# Design review: an antibody Fv against a Lentinula TUDOR domain protein

Target sequence: MADKLSKGQEVSWKWGGGNPSGVIEEIVADGKVEVTSNKGNTTTRIGRGEDDPAVKISRKGNDVVKLAHELNEVKDSE

Starting Fv: VH: QVQLVQSGAEVKKPGASVKVSCKASGYTFTDYMMNWVRQAPGQGLEWIGVIDPLDGKAWLDQKFKDRVTITVDKSTSTAYMELSSLRSEDTAVYYCARRSFTDKAWDYWGQGTLVTVSS VL: EIVLTQSPATLSLSPGERATLSCRASESLLSDGTNLLNWFQQKPGQPPKLLIHAASTLESGVPSRFSGSGSGTDFTLTISSLEPEDFAVYFCQQLLSDEITFGGGTKVEIK

The two are predicted to dock like this:
């Protein structure tokens, strides 16, 4: 759920042949979020309001941008 | 210069196991997913699975879930694929291939490892 | 499982001719504006070589005579004028599903 997402939370997503994970860095309800890969490729998402914000996710140099509806929570045992 | 160098050819009997290695160099090992694919003689390509070297999580094609283990050793930048309970239809060339995280390109492949299973 | 059907199985042509290779997917490969389909070339005794990702994006170092087109379920690899080194097997690959699949290949051979 978009209203349950917070900076620092671990999330995963469908990748196509895997479900990688990373840590939420930024959540933007109204605005553009953009990441650039090590190969120079740019991925952009535009937040669709508070119910489906754009989310920047950190993977130590392979950052990803997704809409909230694409994300799943990763629950750790702590 | 990116390189993926695989271990040498193997000859095995049915029921045995094989473990193929894939040593990566020329890039940051944990920045790319590592796939395993095989190709039987005269046939097409078959995906076995993928591993995320950052956290060691692996995902396998359903066909292989009970017989394959994919692992990494981050200290040596090496990926491994182990296939157990070998059968004659497992005779194939086994490839590792890195996958770009952002554009999903499979831009570098290992040279291939021939595994022959004969009774 | 997403099935990729390549046609023809064999394409017999001469150098200088145009090659048109088809890949048809059992369901749409379009995801968030991107077609998740790659094209590979493979020569005997060699690993596959990536030619095109995202249906139409040519990889660095691949000659401009190669191009990819199509969207959804129907995709085409075109070689505008065949060179001697282009006689090989070509595979398509989908990256949409949880299980990656490849087409059966099209062998481009000298007539």
């Amino acid at each position: 759920m978009a209203d349950k997402l917070s900076k620092g939370q671990e999330v995963s997503w469908k990748w196509g042949g895997g479900n990688p994970s990373g840590v939420i860095e930024e959540i933007v309800a109204d605005g553009k979020v953009e990441v650039t890969s090590n190969k120079g490729n740019t991925t952009t998402r535009i937040g669709r309001g508070e119910d489906d914000p754009a989310v920047k996710i950190s993977r130590k140099g392979n950052d990803v941008v997704k809409l909230a509806h694409e994300l799943n929570e990763v629950k750790d045992s702590e | 210069q990116v390189q993926l160098v695989q271990s040498g050819a193997e000859v095995k009997k049915p029921g045995a196991s094989v473990k193929v290695s894939c040593k990566a160099s020329g890039y940051t090992f944990t920045d790319y997913m590592m796939n395993w694919v095989r190709q039987a003689p005269g046939q097409g390509l078959e995906w076995i699975g993928v591993i995320d070297p950052l956290d060691g999580k692996a995902w396998l094609d359903q066909k292989f879930k009970d017989r394959v283990t994919i692992t990494v050793d981050k200290s040596t930048s090496t990926a491994y694929m182990e296939l157990s309970s070998l059968r004659s239809e497992d005779t194939a060339v086994y490839y590792c291939a890195r996958r770009s995280f952002t554009d999903k390109a499979w831009d570098y492949w290992g040279q291939g490892t021939l595994v022959t299973v004969s009774s | 499982e997403i099935v990729l059907t390549q046609s023809p199985a064999t394409l017999s042509l001469s150098p200088g001719e145009r090659a048109t290779l088809s890949c048809r997917a059992s369901e749409s490969l379009l995801s968030d504006g991107t077609n998740l389909l790659n094209w590979f070339q493979q020569k005997p005794g060699q690993p596959p070589k990536l030619l095109i990702h995202a249906a139409s994006t040519l990889e660095s170092g691949v000659p401009s005579r190669f191009s990819g087109s199509g969207s959804g379920t129907d995709f085409t690899l075109t070689i505008s004028s065949l060179e001697p080194e282009d006689f090989a097997v070509y595979f398509c690959q989908q990256l949409l599903s949880d299980e990656i699949t490849f087409g059966g290949g099209t062998k481009v051979e000298i007539k």

The target was the hypervirulence associated TUDOR domain-containing protein from Lentinula, possibly a single domain of it. The site centred on a loop from Lys14 to Pro20, in which Trp15 precedes Gly16, Gly17 and Gly18. It also included a polar patch of Ser37, Asn38, Lys39 and Asn41, a loop bearing Arg59, Lys60 and Asn62, and the helical His69 and Glu70.

Binder residues are marked HC (heavy chain) or LC (light chain), and unmarked residues belong to the target. Numbering is sequential along each chain. Each mutant was compared with the baseline, the best design up to that point. All structures and outcomes were computed rather than measured, and real binding may differ.

## HC K104N

HC Lys104 in CDR-H3, which lay against Trp15 and hydrogen-bonded to its backbone, was changed to asparagine. The mutant was predicted to roughly match the baseline and was not kept. The asparagine hydrogen-bonded to Trp15, and LC Leu95 gained a backbone bond with Gly16, while HC Arg99 lost its bond to the Trp15 backbone. Gains and losses may have cancelled.

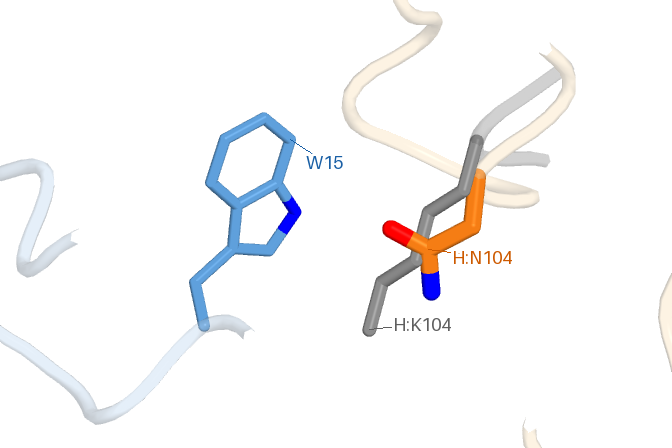
HC K104N beside target Trp15, with the old side chain in gray, the new one in orange and the target in blue. The close-ups each come from a single predicted structure, whose polar contacts are dashed; some don't hold up in repeat predictions, and the text doesn't count them.

## HC R99Q

HC Arg99 in CDR-H3 became glutamine. The arginine had rested on Trp15 and hydrogen-bonded to the backbone of Trp15 and Gly16. Carrying this change, the modelled complex appeared more stable, and the mutant became the baseline.

The glutamine only grazed those residues. HC Phe101 lost its packing on Trp15 and LC Ser97 its backbone bond with Gly17, but HC Asp103 gained a salt bridge with Lys39. Removing a positive charge probably suited a site rich in lysine and arginine.

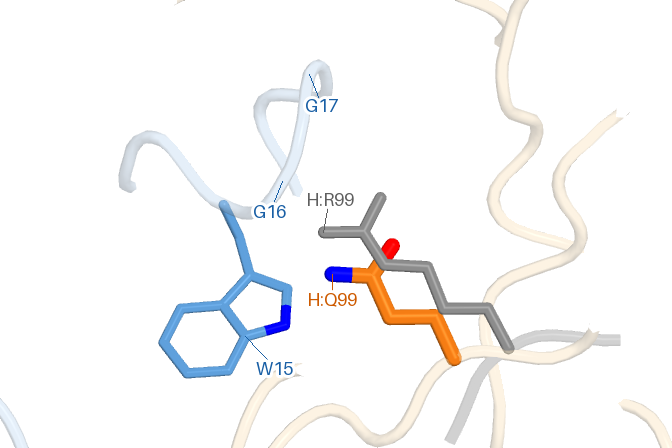
HC R99Q with target Trp15, Gly16 and Gly17.

## HC F101K

HC Phe101 in CDR-H3, whose ring sat against Pro20 and Arg59, was changed to lysine. The change was predicted to be strongly affinity-reducing and was dropped. The mutant could not be placed reliably on the target, leaving its contacts unknown. Losing the aromatic surface while bringing a positive charge near Arg59 was a plausible cause.

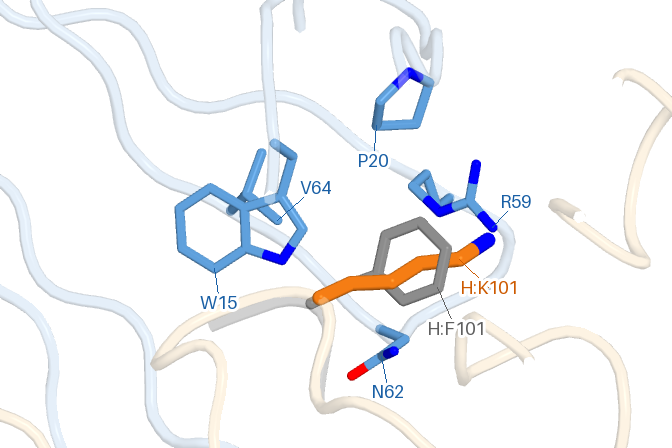
HC F101K laid onto the earlier design's pose, with target Trp15, Pro20, Arg59, Asn62 and Val64.

## HC V50A

HC Val50 in CDR-H2, which packed against Gly17, was shortened to alanine. Predicted affinity turned out far lower, and valine stayed. No dependable binding pose emerged. Because glycine offers no side chain, the binder must supply the bulk for close contact, and alanine may have been too small.

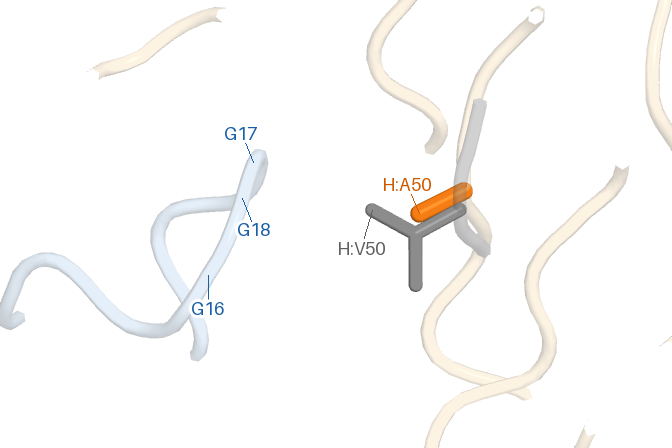
HC V50A with target Gly16, Gly17 and Gly18.

## LC D98N

LC Asp98 in CDR-L3, salt-bridged to Lys14, became its neutral counterpart, asparagine. In the prediction the mutant stood about level with the baseline, which was retained. The asparagine made only faint contact with Lys14 and Gly17. HC Phe101 regained its packing on Trp15, and HC Asp103 lost a hydrogen bond to Asn41. The salt bridge apparently contributed little, or the recovered packing offset its loss.

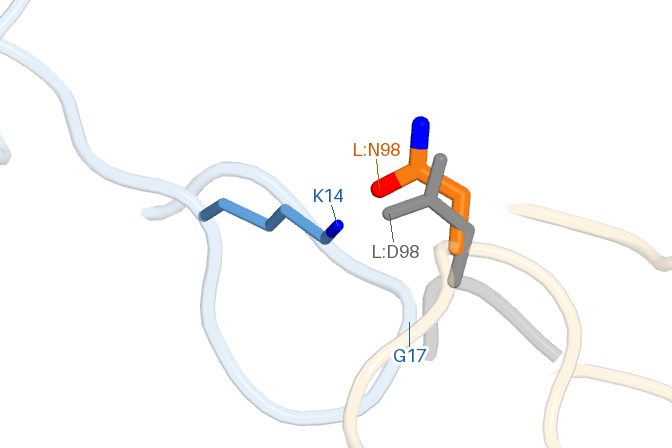
LC D98N with target Lys14 and Gly17.

## LC L95A

LC Leu95 in CDR-L3, which only brushed Gly16, was changed to alanine. With this change the computed complex appeared less stable, so leucine was kept. Alanine brushed Gly16 as well, and the contacts did not explain the loss. The leucine may have supported the surrounding binder loops.

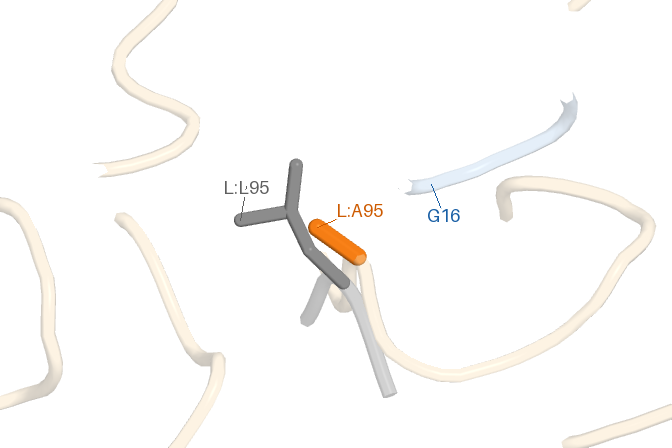
LC L95A with target Gly16.

## HC T102D

HC Thr102 in CDR-H3, which leaned on Ser37, became aspartate. The change was predicted to be affinity-enhancing and joined HC R99Q in the baseline.

The aspartate hydrogen-bonded to Ser37 and Asn41. HC Asp103 gave up its own bond to Asn41, and HC Phe101 settled back against Trp15. A carboxylate probably suited this patch because it could accept hydrogen bonds from serine and asparagine while lying near the positive charge of Lys39.

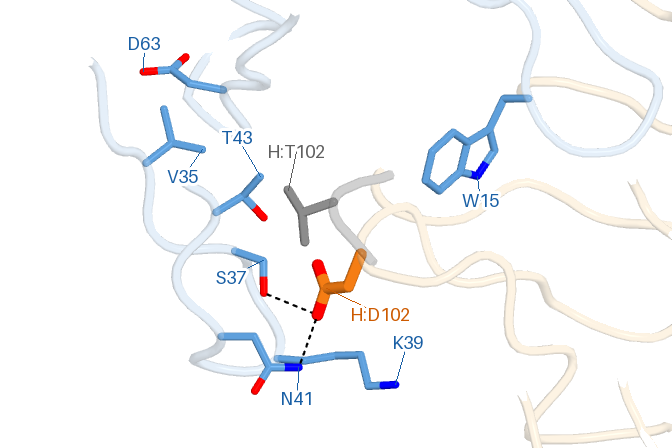
HC T102D among target residues including Trp15, Ser37, Lys39, Asn41 and Thr43.

## HC D102R

HC Asp102, hydrogen-bonded to Ser37 and Asn41, was changed to arginine. Computed affinity came out lower, and aspartate stayed. The arginine lay against Ser37 without those bonds. HC Asp31 also lost its hydrogen bond to Asn38, and HC Asp103 its salt bridge with Lys39. A long, positive side chain near Lys39 probably unsettled the polar patch.

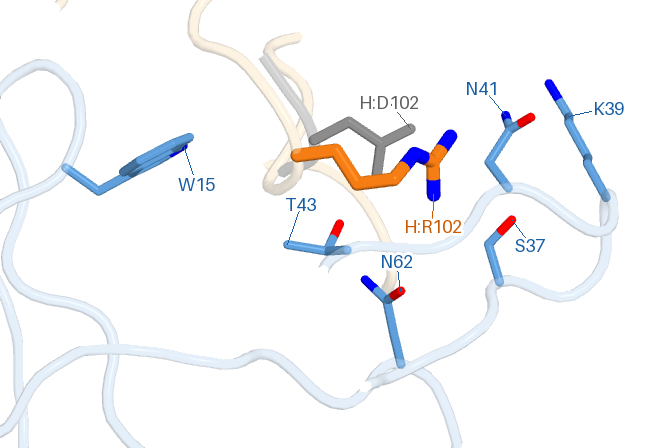
HC D102R with target Trp15, Ser37, Lys39, Asn41, Thr43 and Asn62.

## HC V50Q

HC Val50, in this baseline only lightly touching Gly16, Gly17 and Gly18, became glutamine. The mutant was predicted to underperform the baseline by a wide margin and was discarded. Its placement on the target was uncertain. Together with the alanine result, this suggested a snug space beside the glycines, suited to a compact nonpolar side chain of about valine's size.

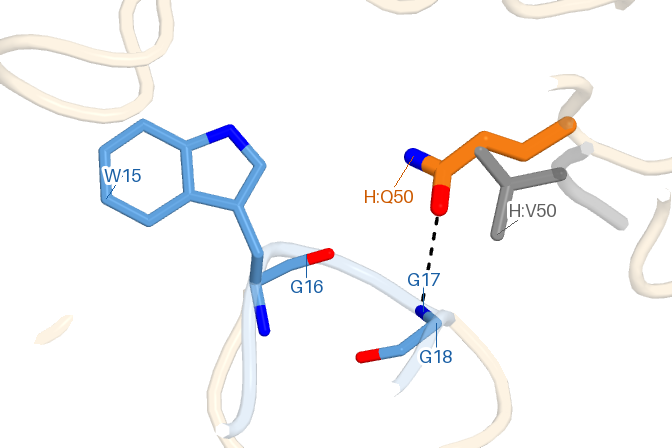
HC V50Q with target Trp15, Gly16, Gly17 and Gly18.

## HC F101W

HC Phe101, now in contact with Trp15, Pro20 and Arg59, was enlarged to tryptophan. Carrying the larger ring, the modelled complex appeared less stable, and phenylalanine was retained.

Tryptophan kept those partners and also reached Trp13, Asn62 and Val64. HC Met33 gained packing on Trp15, HC Asp102 gained packing on Ser37, and the LC Leu96 backbone bonded to Lys14. However, the HC Ser100 backbone lost its hydrogen bond to Trp15. The added bulk may have displaced CDR-H3 at a cost that broader contact did not repay.

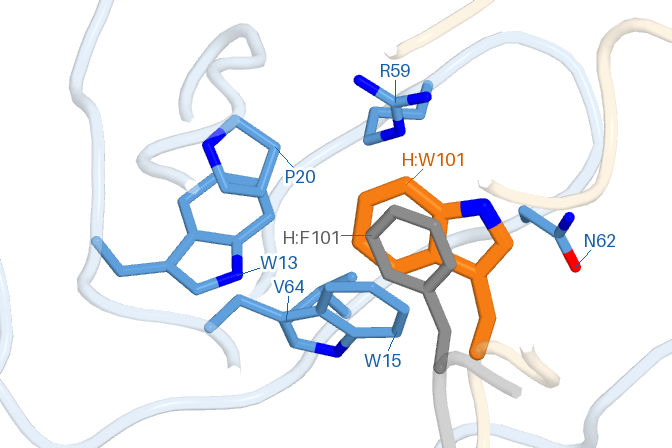
HC F101W with target Trp13, Trp15, Pro20, Arg59, Asn62 and Val64.

## HC K104N on the HC R99Q + T102D baseline

HC Lys104, which now lay against Trp15 without a hydrogen bond, was again changed to asparagine. Here the prediction marked the change as affinity-enhancing, and it was carried forward.

The asparagine both packed against Trp15 and hydrogen-bonded to it. HC Met33 gained contact with Trp15, and the LC Leu96 backbone bonded to Lys14. The same change had been neutral in the starting design, so its value depended on the other CDR-H3 changes, perhaps because lysine no longer had a hydrogen bond to give up.

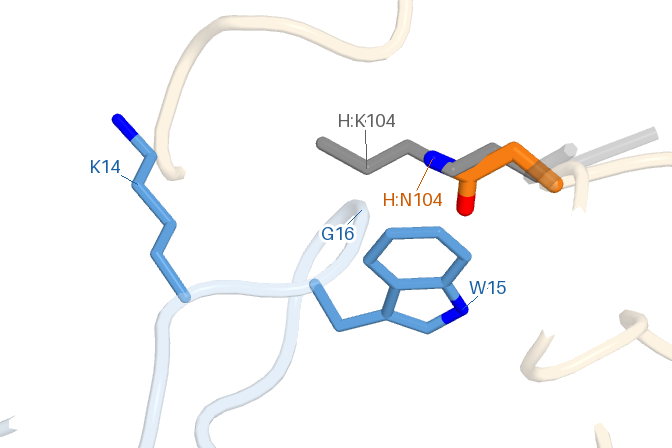
HC K104N with target Lys14, Trp15 and Gly16.

## HC D102T

HC Asp102, bonded to Ser37 and Asn41 and packed against Lys39 and Asn41, was returned to threonine. Expected affinity after the reversion was lower, so aspartate remained. Threonine merely skimmed Trp15, Ser37, Asn41 and Thr43, and HC Asp31 lost its packing on Asn38. This supported the inference that the carboxylate's polar contacts were useful.

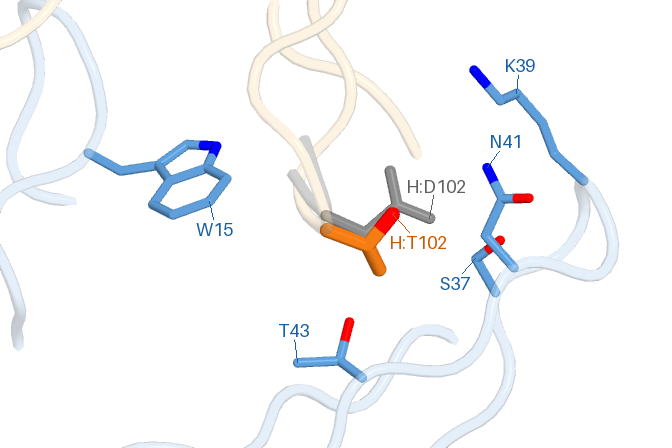
HC D102T with target Trp15, Ser37, Lys39, Asn41 and Thr43.

## HC Y32H

HC Tyr32 in CDR-H1, in marginal contact with Lys39, became histidine. The mutant was predicted to perform about as well as the baseline and was not adopted. Histidine was similarly peripheral. HC Asp103 lost its salt bridge with Lys39, and the like-charged HC Arg98 now lay near that lysine. The pairing around Lys39 therefore seemed able to shift at little cost.

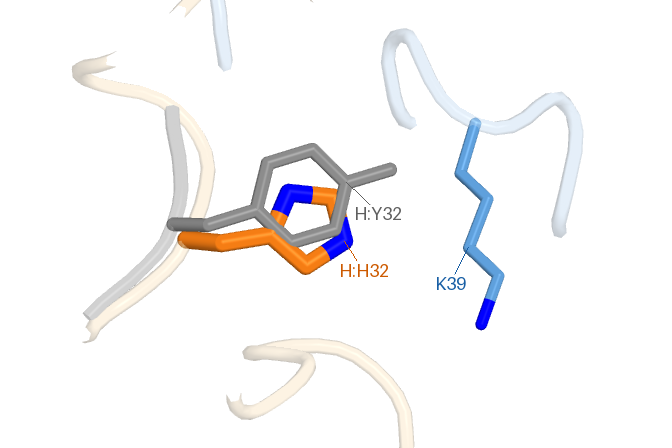
HC Y32H with target Lys39.

## HC S100Q

HC Ser100 in CDR-H3, whose backbone hydrogen-bonded to Trp15, was changed to glutamine. The predicted complex appeared far less stable, and serine stayed.

The backbone bond survived and the glutamine reached Lys39, but HC Asp103 lost its salt bridge to that residue. Packing of HC Asp31 on Asn38 and of HC Met33 on Trp15 also disappeared. Since HC Y32H had lost the same bridge harmlessly, wider crowding by the longer side chain was the likelier cause.

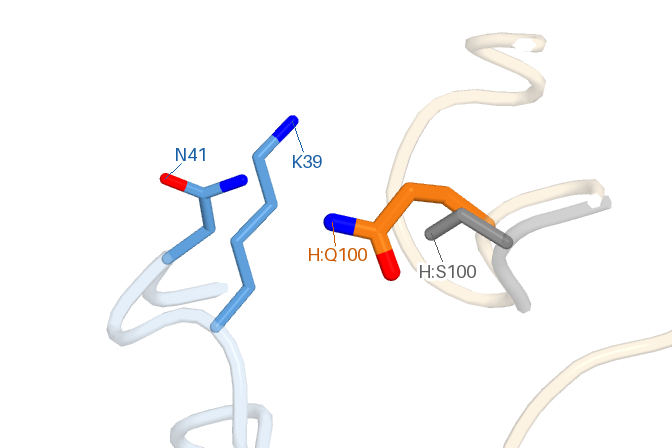
HC S100Q with target Lys39 and Asn41.

## LC I100R

LC Ile100 in CDR-L3, which rested against Gly16 and Gly17, became arginine. The change was computed to be severely affinity-reducing and was rejected. No trustworthy pose was obtained. As at HC position 50, the space beside the glycines probably could not accommodate a long polar side chain, in this case also a charged one.

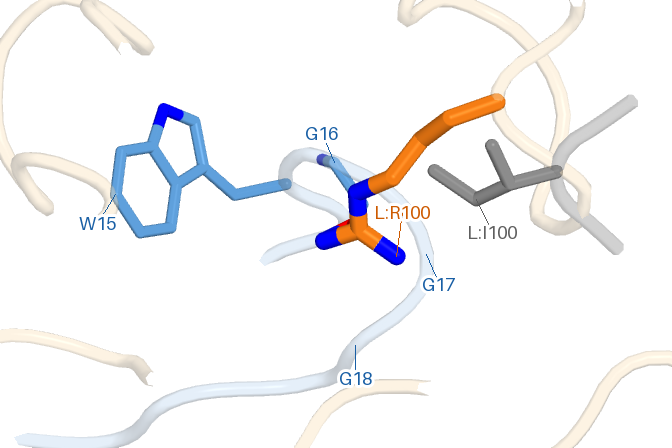
LC I100R with target Trp15, Gly16, Gly17 and Gly18.

## HC N104R

HC Asn104, packed against and hydrogen-bonded to Trp15, was changed to arginine. Predicted affinity turned out essentially unchanged, and asparagine was kept. Arginine lay on Trp15 without the hydrogen bond, and HC Met33 lost its packing there.

Neither that bond nor the removal of a positive charge could therefore fully explain asparagine's earlier advantage over lysine. The flat end groups of asparagine and arginine may both have fitted well against the tryptophan.

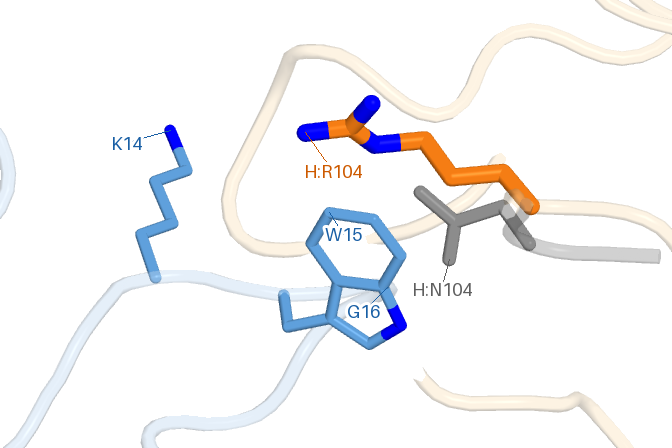
HC N104R with target Lys14, Trp15 and Gly16.

## LC D98S

LC Asp98, still salt-bridged to Lys14, became serine. The mutant roughly matched the baseline in the prediction, and aspartate stayed. Serine made only glancing contact with Lys14, Gly16 and Gly17. With asparagine also tolerated earlier, the salt bridge appeared dispensable, as ion pairs exposed to water often are.

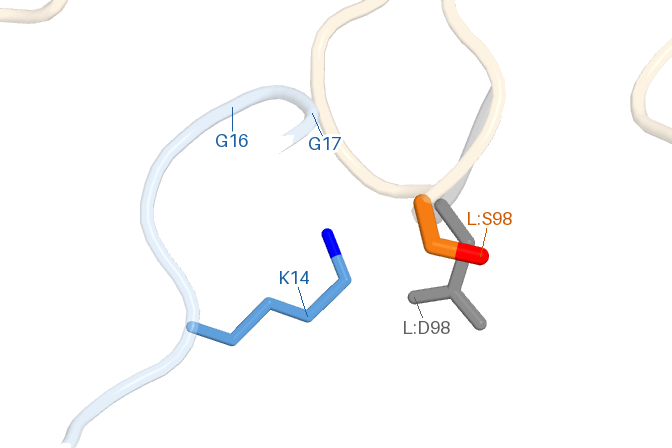
LC D98S with target Lys14, Gly16 and Gly17.

## HC R99Q + T102D + K104N

The best design carried HC R99Q + T102D + K104N, all in CDR-H3, with the light chain unchanged. It was predicted to bind far better than the starting Fv, and its interface was modelled with confidence.

Final Fv: VH: QVQLVQSGAEVKKPGASVKVSCKASGYTFTDYMMNWVRQAPGQGLEWIGVIDPLDGKAWLDQKFKDRVTITVDKSTSTAYMELSSLRSEDTAVYYCARQSFDDNAWDYWGQGTLVTVSS VL: EIVLTQSPATLSLSPGERATLSCRASESLLSDGTNLLNWFQQKPGQPPKLLIHAASTLESGVPSRFSGSGSGTDFTLTISSLEPEDFAVYFCQQLLSDEITFGGGTKVEIK

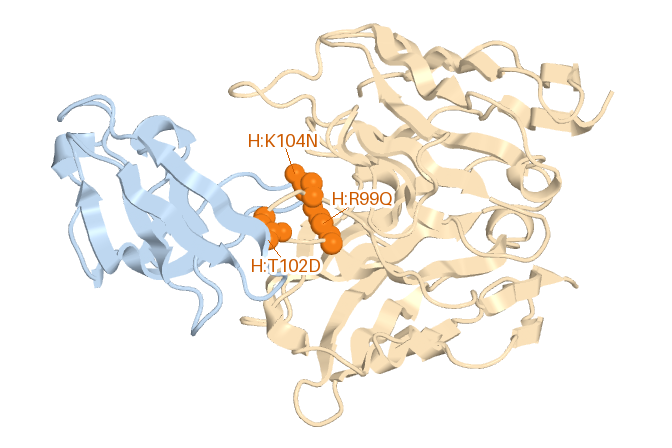
The whole final complex, with the target in pale blue, the binder in pale orange and the side chains of HC R99Q + T102D + K104N as orange spheres.

## What the predictions favored for this target

Around Trp15, Pro20 and Arg59, the predictions favored HC Phe101, with tryptophan worse and lysine far worse. Beside it, the small HC Ser100 was strongly preferred to glutamine, and glutamine was preferred to arginine at HC position 99. Once the other CDR-H3 changes were present, asparagine improved on lysine at HC position 104, and arginine did about as well as asparagine.

Against Gly16 and Gly17, they favored medium-sized, branched nonpolar side chains: HC Val50, LC Ile100 and LC Leu95. At Ser37, Lys39 and Asn41, they favored a short, acidic hydrogen-bond acceptor, with HC Asp102 ahead of both threonine and arginine.

LC Asp98 and HC Tyr32 tolerated the changes tried. Other final contacts went untested, including the salt bridges from HC Asp52 to Arg59 and from HC Asp107 to Lys39, and the packing of HC Trp47 and HC Trp59 on the glycine-rich loop.

The predictions argued against shrinking the nonpolar side chains beside the glycines or replacing them with long polar ones. They also disfavored extra bulk at HC positions 100 and 101, even where it added contacts, and positive charge at HC positions 101 and 102.